A binder to this DUF3143 domain-containing protein from Cyanobacteriota faces a site of mixed chemistry. Leucine, isoleucine and tyrosine side chains lie among acidic groups and polar loops, so covering the nonpolar surface risks stripping water from groups that need hydrogen-bond partners. All complexes described here are modeled, and the binding outcomes drawn from them are predictions rather than measurements.

Target sequence: MAQLTPQSPLYNFPLPEIEAWLKKMGCDQNPQELNCWYVKKGNWEAEITLDIEDICVSYLNAGADGSDIKRAFPYSLSRQDIEDAVFSGP

Starting binder: NPYIYIDREGLKELKKILEALAAEAIKSGAAKKVKKFLKKIASKIVQSDEPEVEIDIGGKAKFRVPREYMLRVAILLSQIIRKLERALQ

Predicted structure:
């Protein structure tokens, strides 16, 4: 495999690098469900699930009615694109 | 034996096979043995720099995992291994 960059598709990264990247971004891994991650930023919080079809993000209680806002991203997006989309918040 | 090529449907089939394997391993007391086996497979996938990896689950069928699906297969294996670890605690 050629050298990985933030512009490389997410699916090209080995799982330990994905886990290290999520930790660096401030996420905490769920010890019961290893593909599930939690992040709290100043004014929003989210659950990030590395699902087998896509990456699922649920921004908790972010809707005007207090509902969750849910988004999904394909693994073919670059790590940088996913980083920008997810950690910018709802 | 023929290969199952991992695409979208192949990944779903692998998931079913691994879930059944884990459930049977827990029921029969083989969780530790199956966990060690699956860790070897996960290591092979994580360490590969090849465009495809061959994995063998259960001896009768083989899977060919293209680069595009290696991360997702690794994620699936990590979840199954964790389930087996919890059963051993």
């Amino acid at each position: 495999m050629a050298q990985l960059t933030p512009q490389s598709p997410l699916y090209n990264f080995p799982l330990p690098e994905i886990e290290a990247w999520l930790k660096k971004m401030g996420c905490d891994q769920n010890p019961q469900e290893l593909n599930c991650w939690y992040v709290k930023k100043g004014n929003w919080e989210a659950e990030i699930t590395l699902d087998i079809e896509d990456i699922c993000v649920s921004y908790l209680n972010a809707g005007a009615d207090g509902s969750d806002i849910k988004r999904a991203f394909p693994y073919s997006l670059s790590r940088q694109d996913i980083e920008d989309a997810v950690f910018s918040g709802p | 034996n023929p290969y199952i090529y991992i695409d979208r449907e192949g990944l779903k089939e692998l998931k079913k096979i691994l879930e059944a394997l884990a459930a049977e391993a827990i029921k029969s007391g083989a969780a530790k043995k199956v966990k060690k086996f699956l860790k070897k497979i996960a290591s092979k996938i994580v360490q590969s720099d090849e465009p495809e990896v061959e994995i063998d689950i259960g001896g009768k069928a083989k899977f060919r995992v293209p680069r595009e699906y290696m991360l997702r297969v690794a994620i699936l294996l990590s979840q199954i291994i964790r389930k087996l670890e919890r059963a051993l605690q």

Each step applies swaps to the running best, initially the starting binder. Target residues are labeled as such, and all others belong to the binder.

Step 1 combines K15→R and A74→V. Binding-wise, the variant is predicted to be severely impaired. In helix 3, A74 rests against target L15, while K15 in helix 1 only grazes target I52. Branched valine may crowd the interface, but the variant cannot be placed reliably, and the starting binder stays.

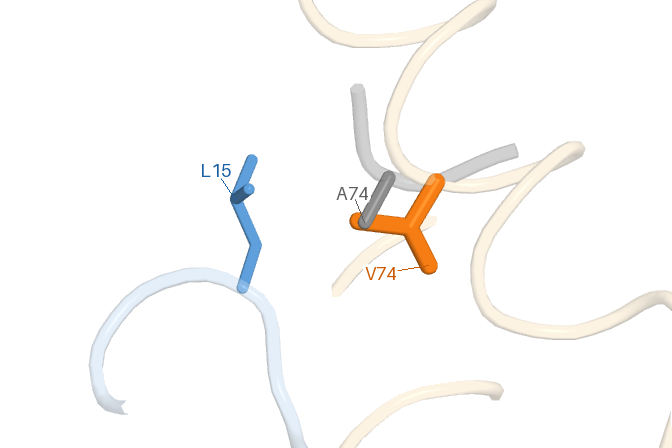
A74→V beside target L15, with the old side chain gray, the new one orange and the target blue. In every panel, a dashed line is a polar contact in that particular model; a bond that most other predictions lack is treated as absent in the text.

Step 2 makes D49→T, R72→K and Q79→V. Against the target, this form is expected to perform far worse than the running best. Loop residue 49 nearly loses contact with target M1, and valine in helix 3 cannot reproduce the Q79 hydrogen bond to target N35. K72 retains arginine's packing on target I52 and Y75 and adds a hydrogen bond to the target E53 backbone, so the cost may lie elsewhere.

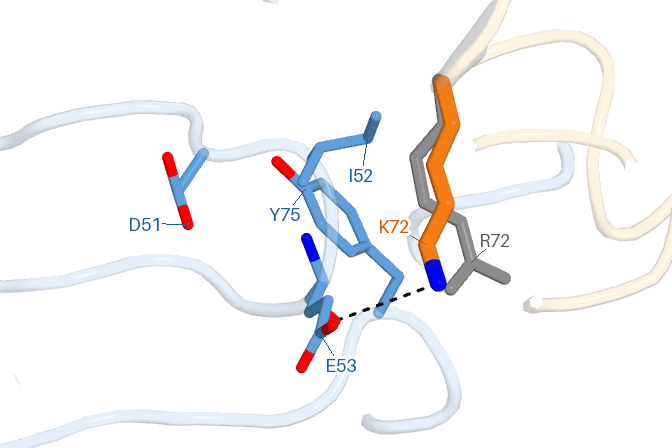
R72→K with target D51, I52, E53 and Y75.

Following D49→Y and R82→S in step 3, the modeled complex is much less stable. Y49 leaves target M1 to pack on target P14 and hydrogen-bond to target E17. In helix 3, short S82 loses arginine's bond to the target P31 backbone and most of its contact with target L34. Polar links from K12, Q79 and R86 also vanish, suggesting a wider disturbance.

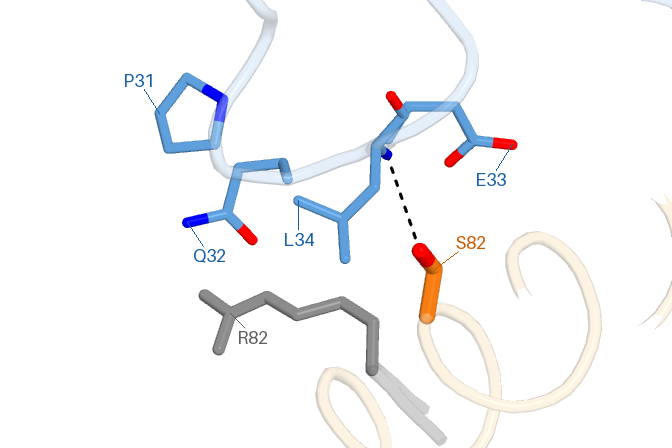
R82→S with target P31, Q32, E33 and L34.

Step 4 introduces M70→R, Q79→M and R86→K in helix 3. Predicted binding is improved, and all three swaps carry forward. M79 gives up the hydrogen bond to target N35 but still lies against it, and K86 bonds to the backbone of target Q32, the residue arginine also engaged. Position 70 makes no lasting contact in either form. These contacts do not readily explain the gain.

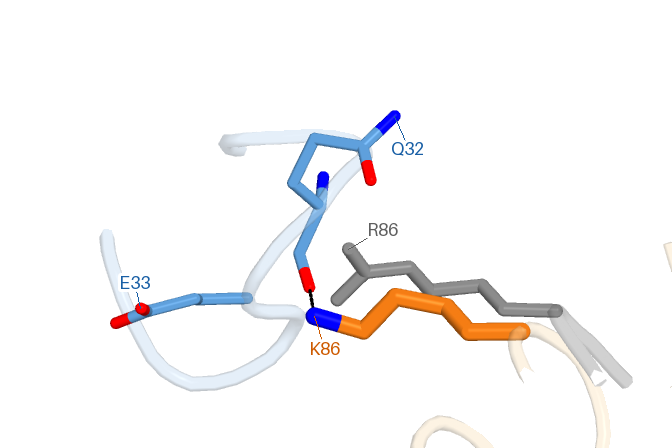
R86→K with target Q32 and E33.

Step 5 brings R67→S, E68→L and R82→M. In the model, this form performs worse than the running best. Position 67 still brushes target Y11, and position 68 still packs against it. M82 touches target Q32 and L34 but has no side-chain donor for the target P31 backbone. That loss may contribute, as may a broken salt bridge between R8 and target E53.

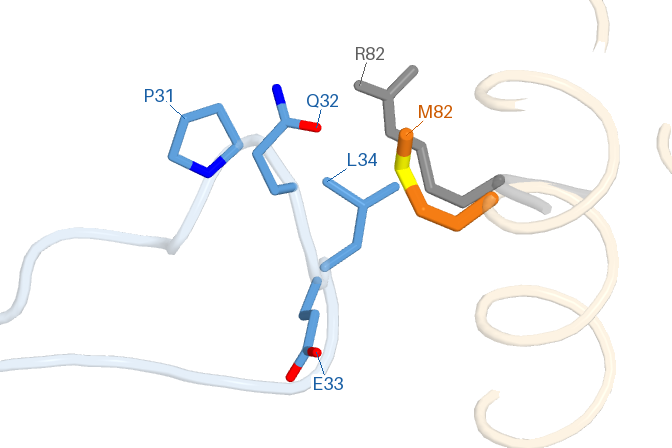
R82→M with target P31, Q32, E33 and L34.

After L76→W, S78→L and K86→S in step 6, the complex is predicted to be much less stable. W76 keeps leucine's contact with target I52, and L78 presses against target L15 and L34, which serine hardly reached. However, S86 loses the bond to target Q32, V46 leaves target P16, and I75 leaves target Y75. The added bulk may displace helix 3 just as a polar anchor is removed.

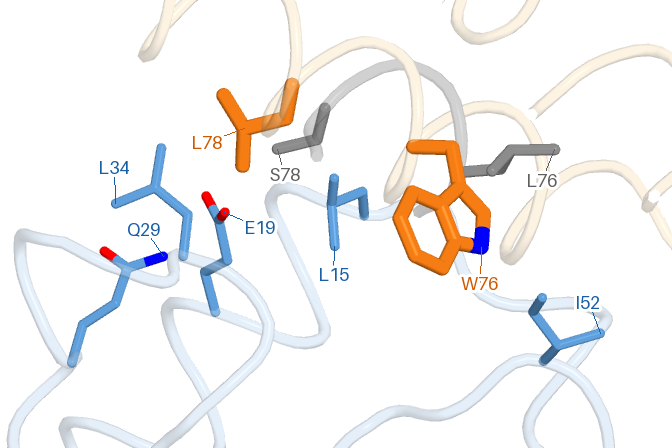
S78→L and L76→W with target residues including L15, L34 and I52.

Step 7 pairs E68→D with I75→R. Computed binding is greatly impaired, with no dependable docking arrangement. Previously, E68 lies on target Y11 and I75 among target L15, L50 and Y75. Burying a charge among these largely nonpolar neighbors is probably costly, though shortening residue 68 may also matter.

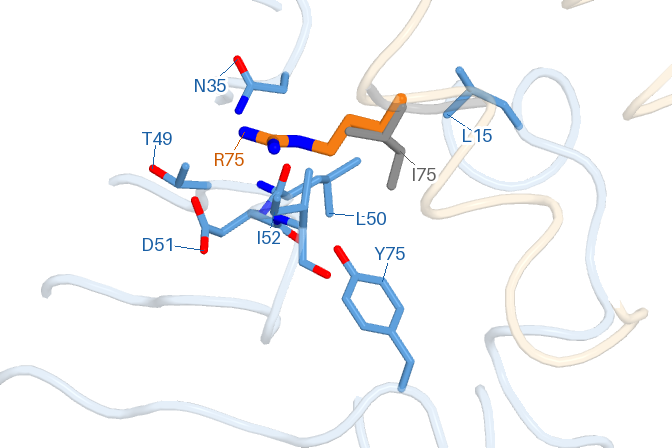
I75→R overlaid on the earlier design's pose, with target residues including L15, L50 and Y75.

Step 8 makes K12→N and L71→Y. This form is expected to perform far worse than the running best, and its placement is uncertain. In helix 3, L71 nestles among target L10, Y11, L15, I18 and Y75, where a larger, hydroxyl-bearing ring may not fit. Neutral asparagine also cannot preserve the K12 salt bridge to target E53.

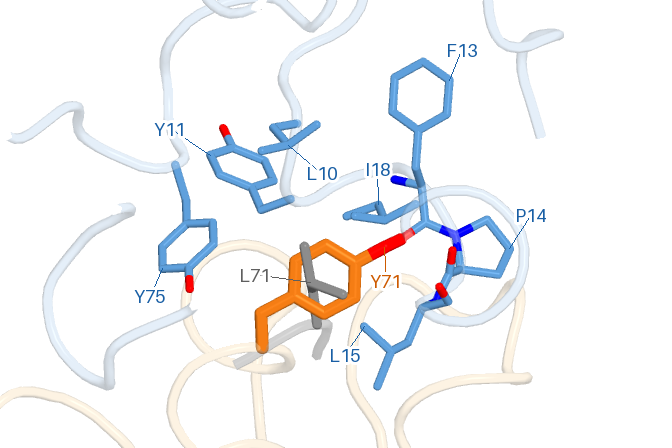
L71→Y with target residues including L10, Y11, L15, I18 and Y75.

Following E68→K, R72→L and L76→K in step 9, the modeled complex is far less stable and has no trustworthy geometry. Beforehand, E68 contacts target Y11, R72 spans target I52 and Y75, and L76 also meets target I52. A new charge beside that isoleucine is one plausible liability, and the charge reversal at 68 another.

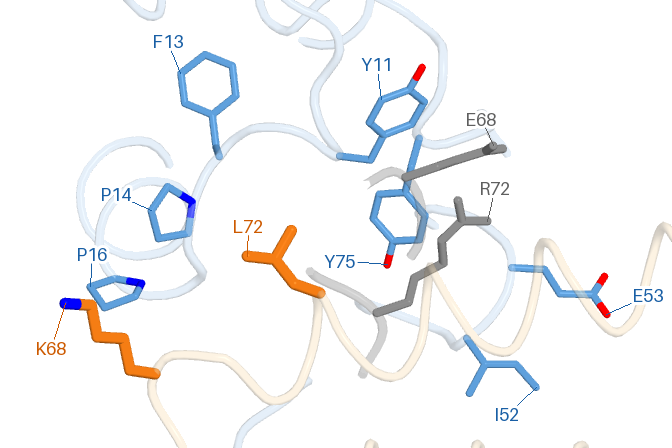
R72→L and E68→K with target residues including Y11, I52 and Y75.

Step 10 combines L71→I and M79→N. Binding-wise, the variant is predicted to be strongly impaired, and its contacts cannot be assigned. Isoleucine branches closer to the backbone than leucine and may fit the hydrophobic cluster around target L15 poorly. Shorter, polar N79 could also sacrifice methionine's packing on target N35.

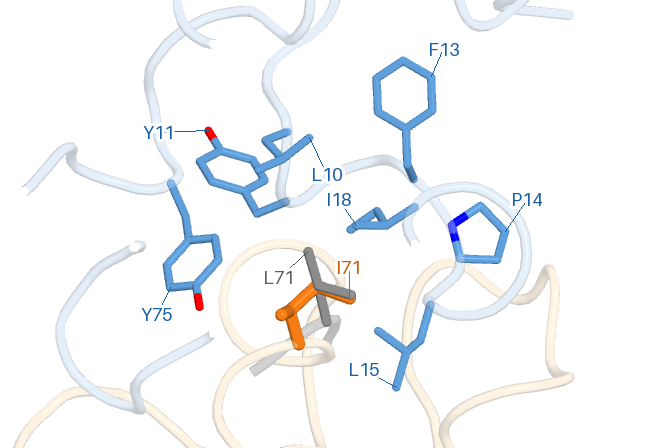
L71→I with target residues including L10, Y11, L15, I18 and Y75.

Step 11 introduces R8→K, R72→M and S78→M. In the model, this form performs on a par with the running best, which is retained. M72 preserves contact with target I52 and Y75 and adds target E53, suggesting that a long neutral chain can replace arginine. Unlike serine, M78 packs against target L15, L34 and N35. K8 loses the salt bridge to target E53 while K86 gains one to target E33, so gains and losses may cancel.

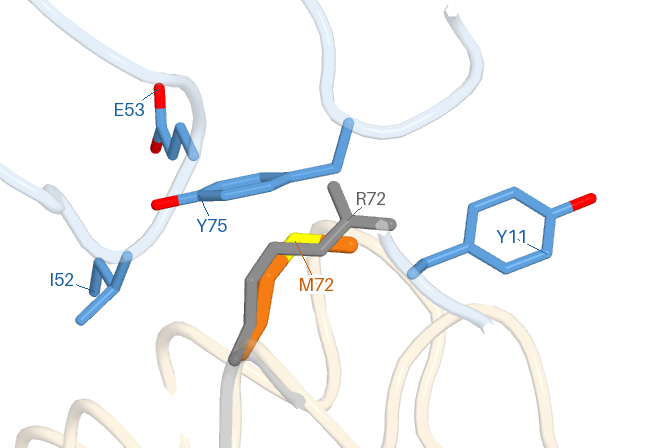
R72→M with target Y11, I52, E53 and Y75.

After I75→W, L76→I and R82→S in step 12, the predicted complex is far less stable, and its arrangement is unreliable. Tryptophan may be too large for the space I75 fills among target L15, L50 and Y75. I76 could meet target I52 differently from leucine, and S82 is probably too short to reach the target P31 backbone.

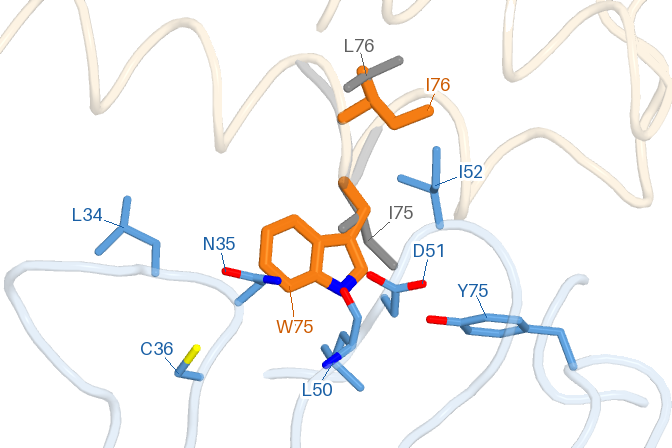
I75→W and L76→I overlaid on the earlier design's pose, with target residues including L50, I52 and Y75.

Step 13 pairs V46→D with R82→Q. Computed binding is improved, and both swaps carry forward. In helix 2, D46 rests on target P16 as valine did. Q82 keeps arginine's contacts and adds hydrogen bonds to the backbone of target Q32 and L34. Its amide can both donate and accept, which plausibly suits this loop, although neither swap is tested alone. Elsewhere, R67 gains contact with target N12, and I75 loses target L15.

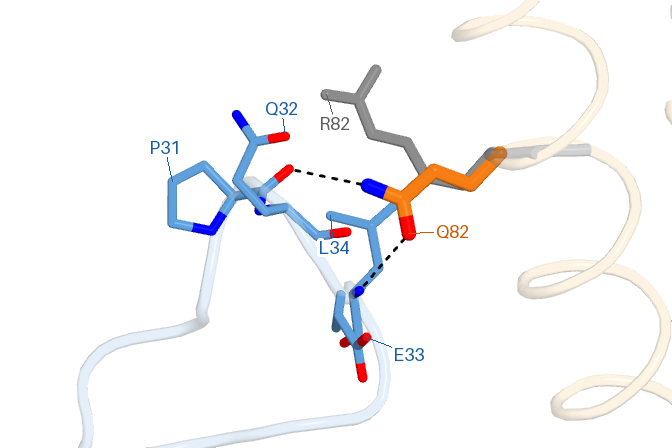
R82→Q with target P31, Q32, E33 and L34.

Step 14 makes A74→S and M79→I. This form is expected to perform about as well as the running best, which stays. S74 still meets target L15 and I79 target N35, though R67 leaves target N12. Serine may be small enough to stand in for alanine.

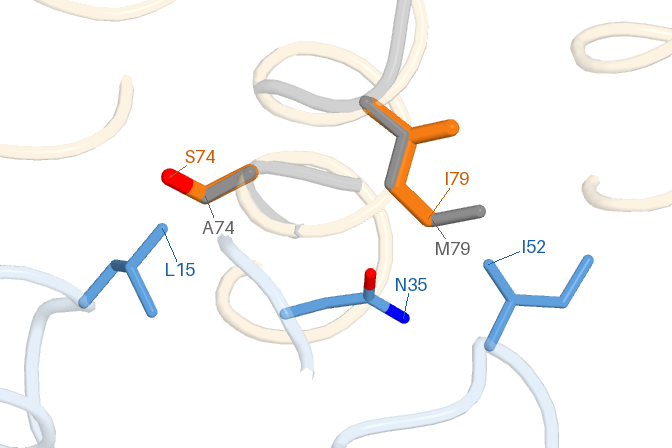
M79→I and A74→S with target L15, N35 and I52.

Following E9→K, S43→A and M79→I in step 15, the modeled complex is about equally stable, and the swaps are not kept. Positions 9 in helix 1 and 43 in helix 2 make no persistent target contact before or after, while isoleucine again preserves packing on target N35.

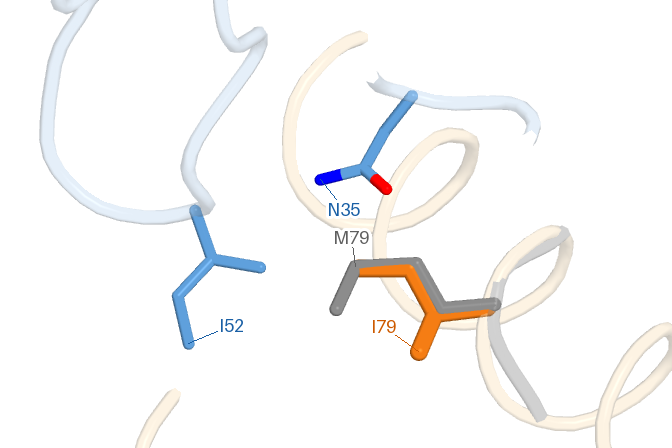
M79→I with target N35 and I52.

Step 16 combines F37→L, R70→N and I81→A. Predicted binding is essentially unchanged, and the running best stands. Neither position 37 in helix 2 nor 70 and 81 in helix 3 steadily engages the target in either form. I75 regains target L15 without evident benefit.

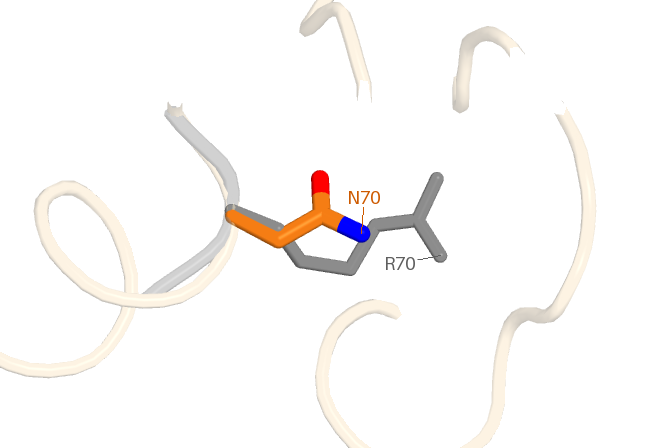
R70→N, with no target residue close enough to be drawn.

The overall best is the step 13 design, carrying V46→D, M70→R, Q79→M, R82→Q and R86→K. It is predicted to bind far better than the starting binder, with a confidently modeled interface.

Final binder: NPYIYIDREGLKELKKILEALAAEAIKSGAAKKVKKFLKKIASKIDQSDEPEVEIDIGGKAKFRVPREYRLRVAILLSMIIQKLEKALQ

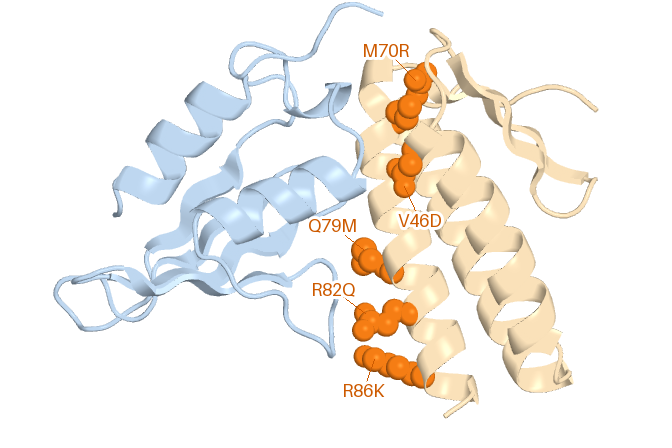
The final complex, with the target pale blue, the binder pale orange and side chains that differ from the start as orange spheres.

The predictions favor an interface carried by helix 3, with L71, I75 and L76 covering the target's nonpolar surface and a small residue at 74 facing target L15. Arginine or methionine suits 72, and methionine or isoleucine suits 79. At the edges, the favored design hydrogen-bonds Q82 and K86 to the backbone of the target P31–L34 loop and pairs R8 with target E53. Since swaps are always tested together, the cautions are inferences: avoid aromatic bulk at 71, 75 and 76, charge at 75 and 76, branching near the backbone at 71 and 74, and side chains at 82 and 86 that cannot reach and bond to that loop.